Student: The binder is to cover a surface of helices, strands and loops, mixing hydrophobic and charged side chains, on an RCK N-terminal domain-containing protein from Campylobacterales.

The target sequence is: MLLFGHPYIPSVPFYHIDSIEALRHTPPNSVVALFFTPENLDIIEHLRQNGVRFALHIETATDAVVAENLGASYLIVIPKYAVSVQKVAEHYLFDAKVLGYIENVNHLDELVDMRLDGAVFSDAIIKINS

The starting minibinder, 91 residues long, is: SMMEVIEEIVRLAEKAVEQYRAGRPDPEVIRELREAVQRLQREYGFELTMSMDLPQIYYIAIKLVGLIRLDVSEAVRLLRRMKELVRRVQQ

Modelled complex:
Amino acid sequence: MLLFGHPYIPSVPFYHIDSIEALRHTPPNSVVALFFTPENLDIIEHLRQNGVRFALHIETATDAVVAENLGASYLIVIPKYAVSVQKVAEHYLFDAKVLGYIENVNHLDELVDMRLDGAVFSDAIIKINS
Amino acid sequence: SMMEVIEEIVRLAEKAVEQYRAGRPDPEVIRELREAVQRLQREYGFELTMSMDLPQIYYIAIKLVGLIRLDVSEAVRLLRRMKELVRRVQQ
């Protein structure tokens, strides 16, 4: 199980972006995070074309299929939808890893029985000033 | 603030639904709603990641921009759900 932002385990942070310009403020080899929405499709294509690893916040298993085809490295999903997204990822052998979103490390046990690829805590997501 | 933008989105969605149900649609209200939803993501995209309810509010708002003109009955149901989530965030 992958863990991002757990206080005991070193992990890379995810840098939230809302524009291509924000990319200049991210460290090399970092993972960027953004919402999977139509407004962000140009940003996602730019990330793919330039070999930047990215995580997409998604809601549905249908979104997960599209996000995998767009080349996402990680799929961030709230626990409510995490099991259905993970099942689709396993069925179609996704390269992307499914991460359950957790606000607080005290809630990690909520995900343990879901058999997810990993978890991301809110502290792992970093704001980029544009 | 982010909550002020969310409250504006709710108000615009309510106005648009009321107009479309009454048979007096105003496309400018839909345009204003779309712009407010775009502003929410552009200005507060990071803040939307800080709770589990905020992404759901945002995804409903995106759906509403398209649904009010196409299926106002479904838009009413989504608007009710969005308002419930907004109340939870404000508590």

Tutor: Every structure here is modelled rather than measured, so each effect on binding is a prediction.

Student: The first step changes Q to T at position 41 and G to R at position 45, in the binder's second helix. The start has no reliable pose to show their contacts. Does the variant gain or lose affinity?

Tutor: It is predicted to lose affinity. Its placement is also uncertain, so contacts cannot explain the loss. The start remains the current lead.

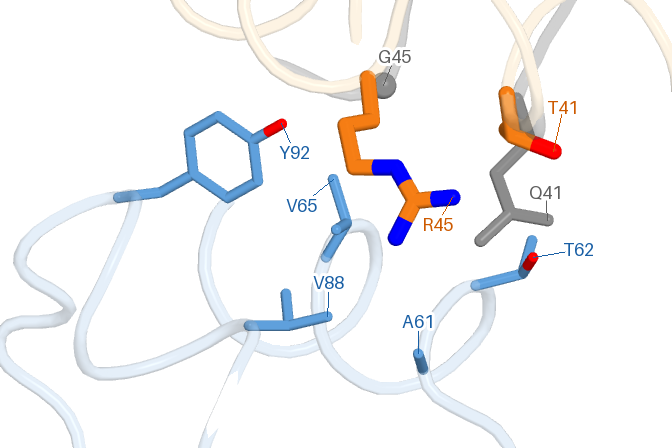
Q to T at position 41 and G to R at position 45 near target T62, V65 and Y92, with the old binder laid onto the new pose, old side chains gray, new ones orange and target residues blue. The close-ups each come from a single predicted structure, whose polar contacts are dashed; some don't hold up in repeat predictions, and the text doesn't count them.

Student: Is binding impaired by M to K at position 50, in the same helix?

Tutor: No, predicted binding is enhanced, and this becomes the current lead. A definite pose appears, with binder K50 hydrogen bonding to the backbone of target S122 and I125. Lysine's amine can donate bonds that methionine's side chain cannot, which probably anchors the binder.

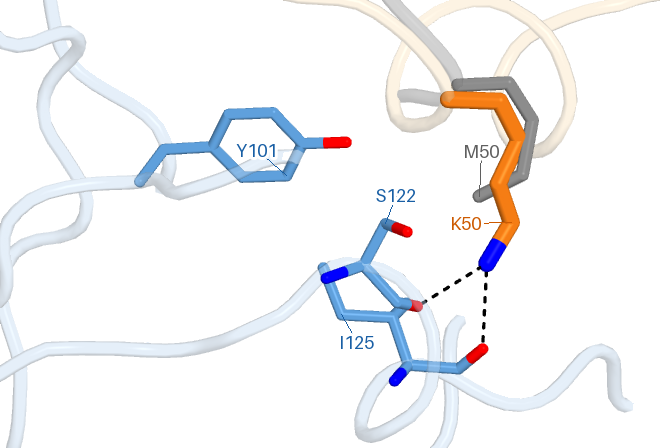
M to K at position 50, with target Y101, S122 and I125.

Student: In the second helix, binder F46 rests against target H16, I125, I126 and K127, and its backbone bonds to H16. What is expected of F to Y at position 46?

Tutor: Probably unchanged binding. Tyrosine keeps the same contacts, so its hydroxyl seems to add nothing. F46 stays.

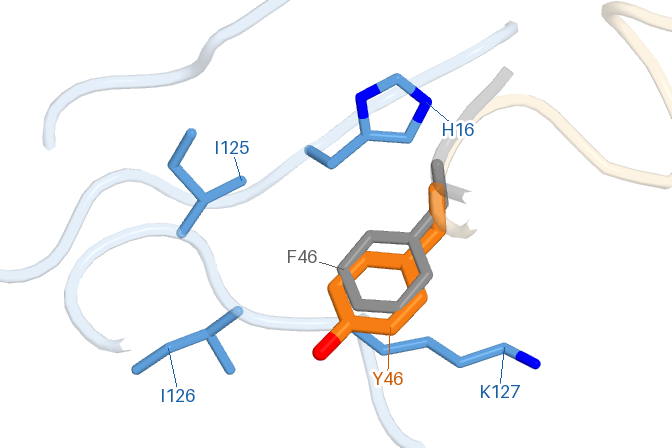
F to Y at position 46, with target H16, I125, I126 and K127.

Student: In the third helix, binder Y59 lies against target F35, I58 and E59 and hydrogen bonds to the I58 backbone. Does Y to E at position 59 weaken binding?

Tutor: Yes, severely in the prediction, leaving no reliable pose. Glutamate removes the ring and would put negative charge beside target E59, both plausible costs.

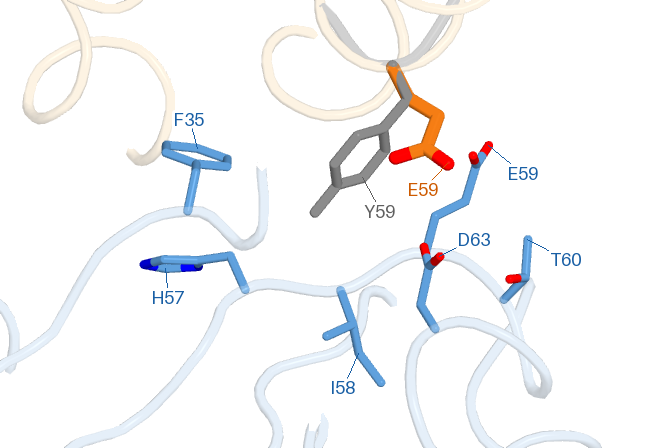
Y to E at position 59, laid onto the earlier pose near target F35, I58 and E59.

Student: Binder Q38, in the second helix, touches and hydrogen bonds to target E39. With Q to Y at position 38, is binding stronger or weaker?

Tutor: Far weaker, as modelled, and the placement becomes uncertain. A rigid ring may not fit where the flexible amide meets the target.

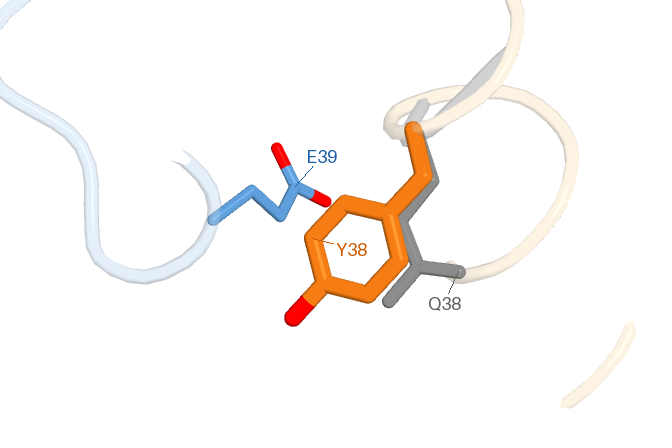
Q to Y at position 38, laid onto the earlier pose beside target E39.

Student: Back at the binder tyrosine beside target I58 and E59, does Y to R at position 59 gain or lose affinity?

Tutor: Neither, by the prediction, so Y59 stays. Arginine still touches target I58 and E59, bonds to the backbone of F36 and H57, and forms a salt bridge with D63. These links may offset the lost ring contact with target F35.

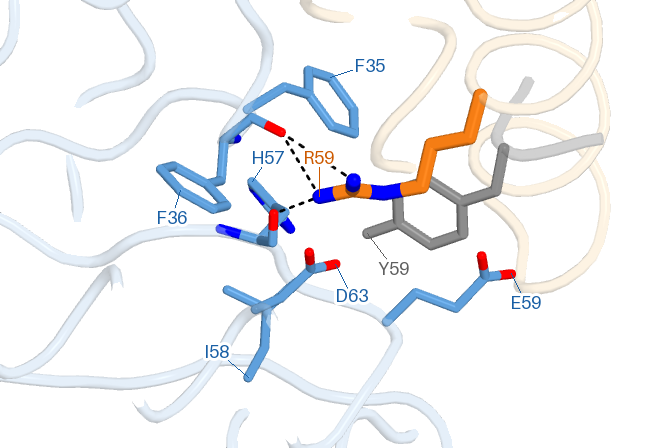
Y to R at position 59, with target F36, H57, I58, E59 and D63.

Student: Is binding impaired by F to D at position 46 together with Y to L at position 59, replacing the rings against target H16 and I58?

Tutor: Yes, computed binding is greatly impaired, with no dependable pose. Lost aromatic packing is a likely cause, but this step cannot divide the blame.

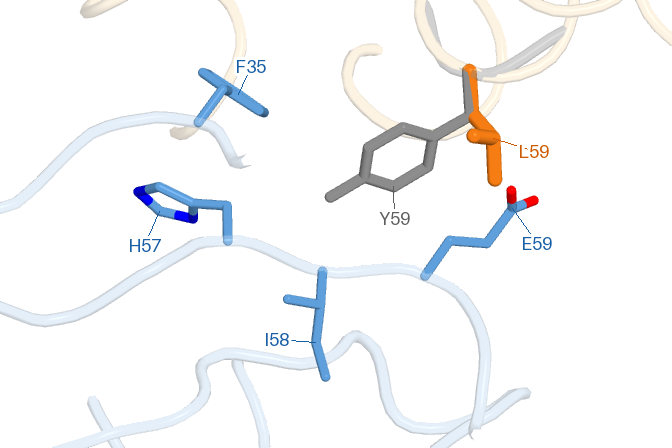
Y to L at position 59 in the double variant, laid onto the earlier pose near target F35, I58 and E59.

Student: What is expected of Y to L at position 59 alone?

Tutor: Probably much diminished binding, again without a settled pose, so this substitution is damaging by itself. Leucine is shorter and has no side-chain hydrogen bond donor, suggesting that hydrophobicity is insufficient here.

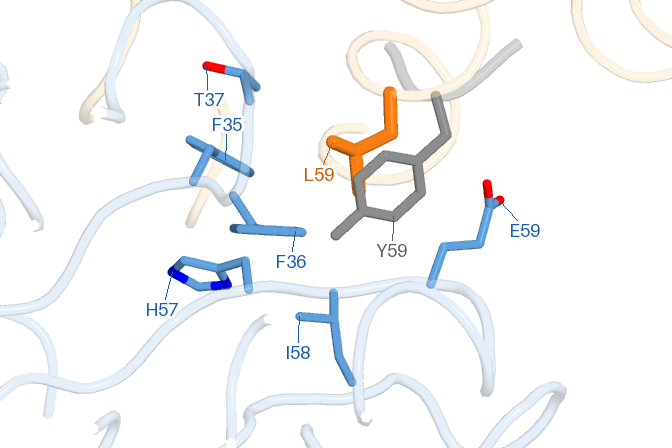
Y to L at position 59, with target F35, H57, I58 and E59.

Student: Binder G45 only grazes target H16 and F35. Does G to L at position 45 weaken binding?

Tutor: Yes, the predicted loss is large, and no clear pose remains. There may be no room for leucine, or the binder's backbone may need a shape that glycine adopts most easily.

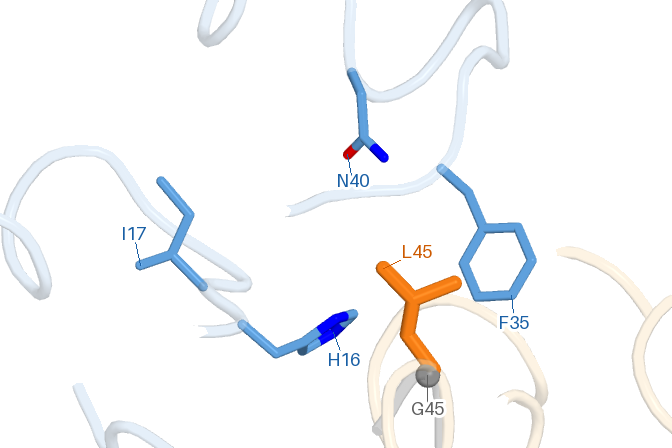
G to L at position 45, laid onto the earlier pose near target H16, F35 and N40.

Student: Binder K50 bonds to the backbone of target S122 and I125. Is binding stronger or weaker with K to I at position 50?

Tutor: Much weaker in the model, with the placement in doubt. Like methionine, isoleucine cannot donate those bonds, which supports their importance. The current lead keeps K50.

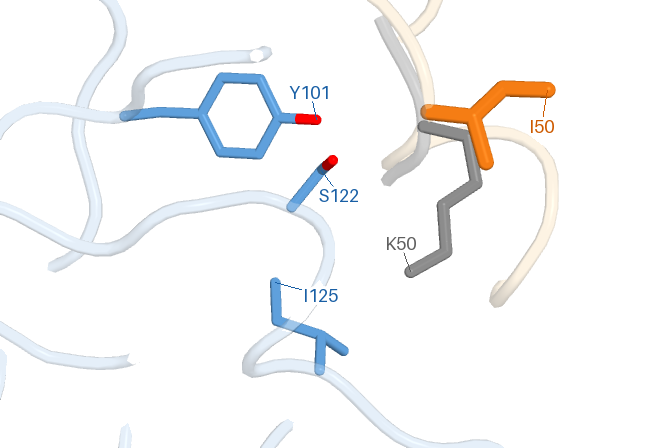
K to I at position 50, laid onto the earlier pose near target Y101, S122 and I125.

Student: Binder Q56, in the third helix, leans on target I78. Does Q to E at position 56 gain or lose affinity?

Tutor: It gains a great deal of predicted affinity and joins K50 in the current lead. Glutamate keeps the I78 contact and adds a salt bridge to target K80, probably succeeding by adding complementary charge with little change in shape. Elsewhere, binder Q41 meets target F35, binder P55 meets target I78, and the binder's S51 backbone bonds to target Y101.

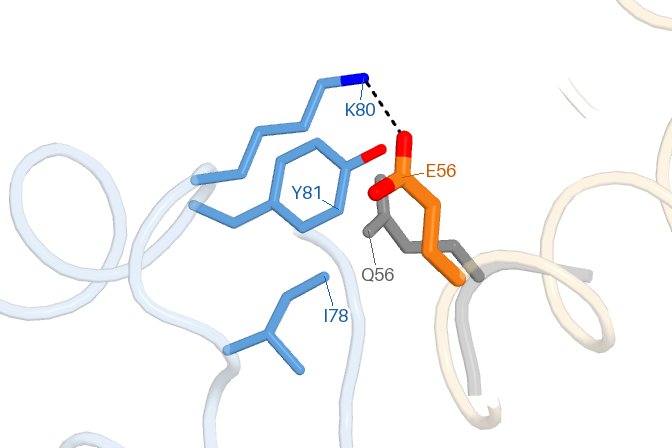
Q to E at position 56, with target I78, K80 and Y81.

Student: Binder G45 still just brushes target H16 and F35. Is binding impaired by G to K at position 45?

Tutor: Yes, heavily, according to the prediction, and the pose becomes unreliable. Flexible lysine fails as leucine does, pointing toward space or backbone shape rather than polarity.

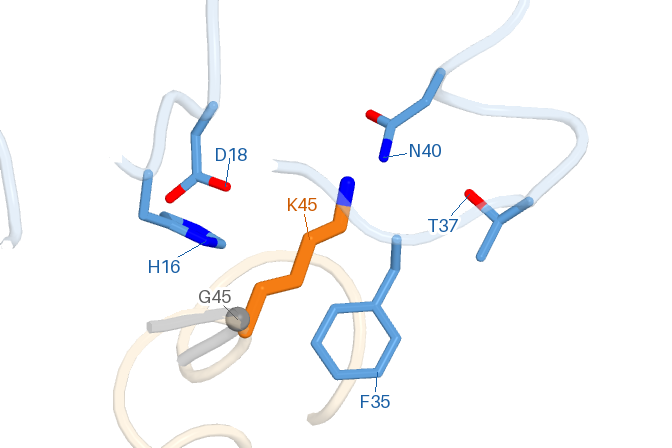
G to K at position 45, with target H16, D18 and F35.

Student: Does Y to K at position 59, replacing the ring against target F35, I58 and E59, weaken binding?

Tutor: Yes, modelled binding falls sharply, with no trustworthy pose. Positive charge alone appears insufficient. Tyrosine and arginine both offer a flat group and a far-reaching hydrogen bond donor, a combination that lysine, leucine and glutamate lack.

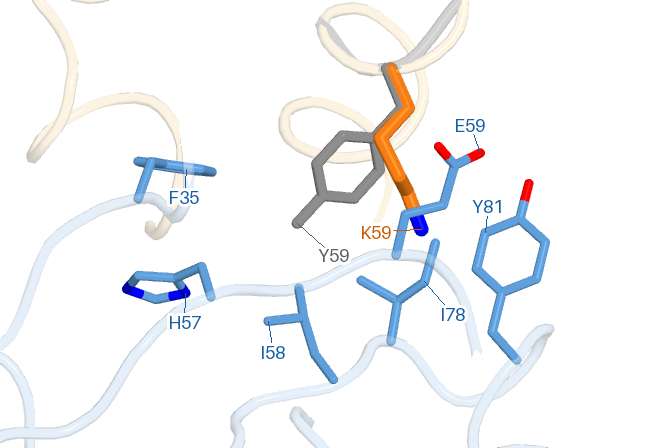
Y to K at position 59, laid onto the earlier pose near target F35, I58 and E59.

Student: Binder L48, in the second helix, sits against target F35. Is binding stronger or weaker with L to R at position 48?

Tutor: Far weaker, as computed, and the binder has no clear placement. A long, charged side chain probably disrupts this hydrophobic packing.

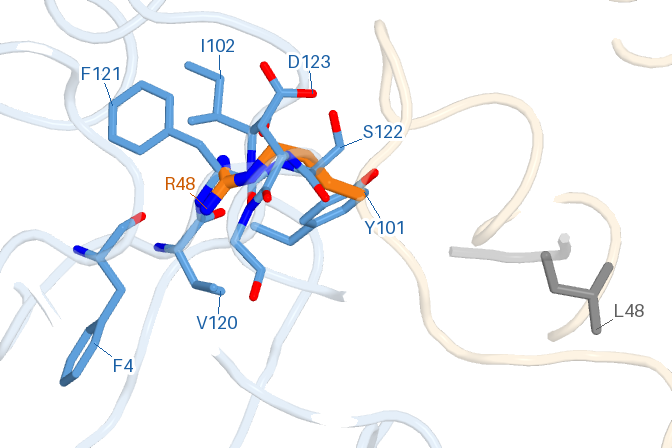
L to R at position 48, laid onto the earlier pose, with target Y101, F121, S122 and D123.

Student: Binder G45 skims target H16 and F35, while binder E56 contacts target I78 and K80. Does G to Q at position 45 with E to A at position 56 gain or lose affinity?

Tutor: It loses much of its predicted affinity, and its pose is uncertain. Alanine cannot form the salt bridge, and glutamine may crowd the glycine site, but their effects cannot be separated here.

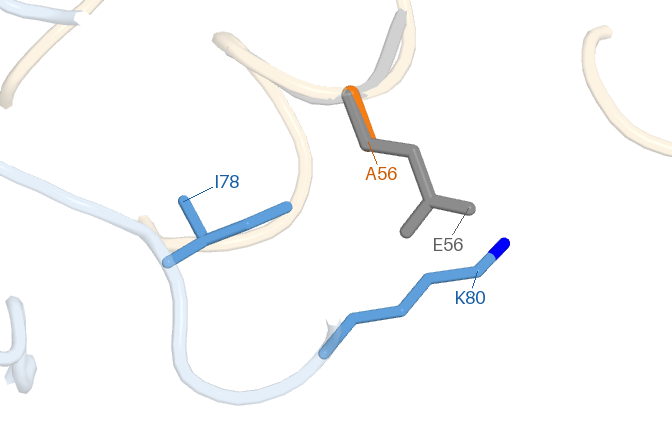
E to A at position 56 in the double variant, laid onto the earlier pose near target I78 and K80.

Student: Binder Y58, in the third helix, touches target F35 and hydrogen bonds to target T37. Is binding impaired by Y to T at position 58?

Tutor: Yes, greatly, in the model. Threonine makes no lasting target contact, presumably being too short. The bond between binder S51 and target Y101 also disappears, so the disturbance seems to spread. Y58 stays.

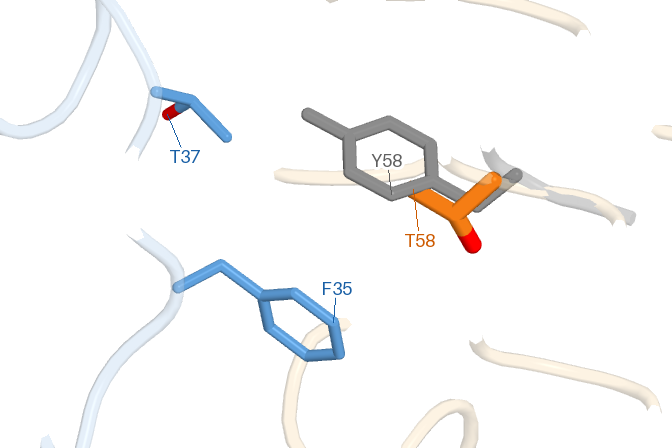
Y to T at position 58, with target F35 and T37.

Student: Binder Q41 touches target F35, and binder P55, in the third helix, touches target I78. What is expected of Q to R at position 41 with P to L at position 55?

Tutor: Probably improved binding, and both enter the current lead. Binder R41 forms salt bridges with target D18 and E39 while lying against F35 and T37. Binder L55 nestles among target F35, I78 and Y101, and binder R42 also pairs with target E39. Charge matching and fuller hydrophobic packing may both help, but neither substitution can be credited alone.

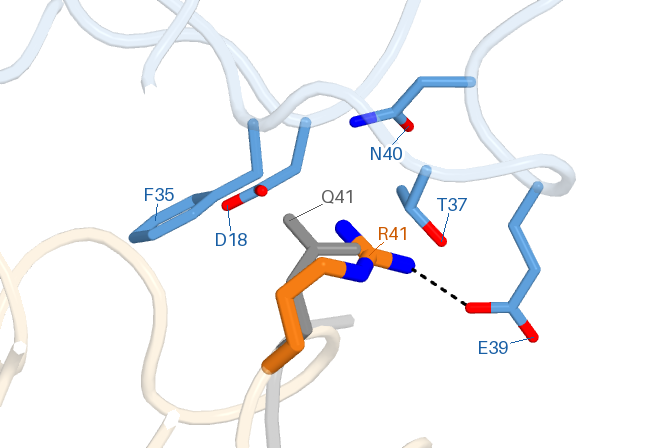
Q to R at position 41, with target D18, F35, T37 and E39.

Student: Binder F46 covers target H16, I125, I126 and K127, and binder S51, in a loop, bonds through its backbone to target Y101. Does F to E at position 46 with S to Y at position 51 weaken binding?

Tutor: Yes, by a wide predicted margin. Binder Y51 keeps the backbone bond, but E46 loses target I125 and I126, and binder K50 loses its bond to target S122. Uncovering the isoleucines is a plausible cause, though the new tyrosine may contribute.

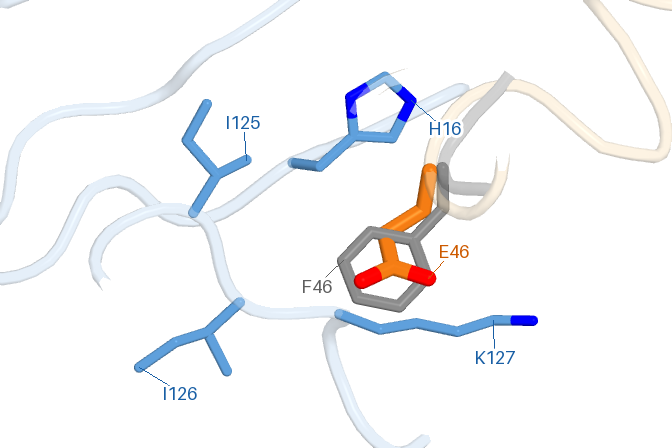
F to E at position 46, with target H16, I125, I126 and K127.

Student: Which design ranks best overall?

Tutor: The one carrying R41, K50, L55 and E56, which has a confidently modelled interface and is predicted to bind far better than the start.

Its sequence is: SMMEVIEEIVRLAEKAVEQYRAGRPDPEVIRELREAVQRLRREYGFELTKSMDLLEIYYIAIKLVGLIRLDVSEAVRLLRRMKELVRRVQQ

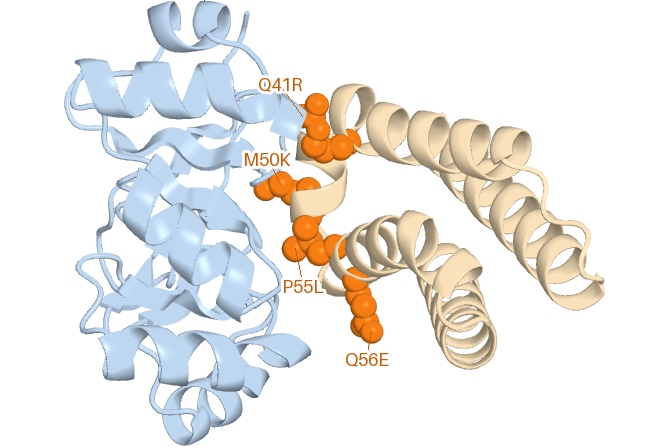
The whole final complex, with the target pale blue, the binder pale orange and side chains that differ from the start as orange spheres.

Student: What does this target want from a binder?

Tutor: The predictions favor a hydrophobic center, with binder L48, M52, L55 and Y58 spread over target F35, I78 and Y101. They also favor an aromatic ring at binder position 46, against target H16, I125 and I126, and a long, flat hydrogen bond donor, tyrosine or arginine, at position 59.

Around that center, they favor matched polar partners: binder K50 for the target backbone at S122 and I125, and binder E56 for target K80. Binder R41, facing target D18 and E39, is supported only in combination with L55.

They disfavor replacing the binder's G45, putting a ring at position 38 or arginine at 48, making 50 hydrophobic, shortening 58, or using glutamate, leucine or lysine at 59. Acidic residues at 46 also look risky, though they appear only alongside other substitutions.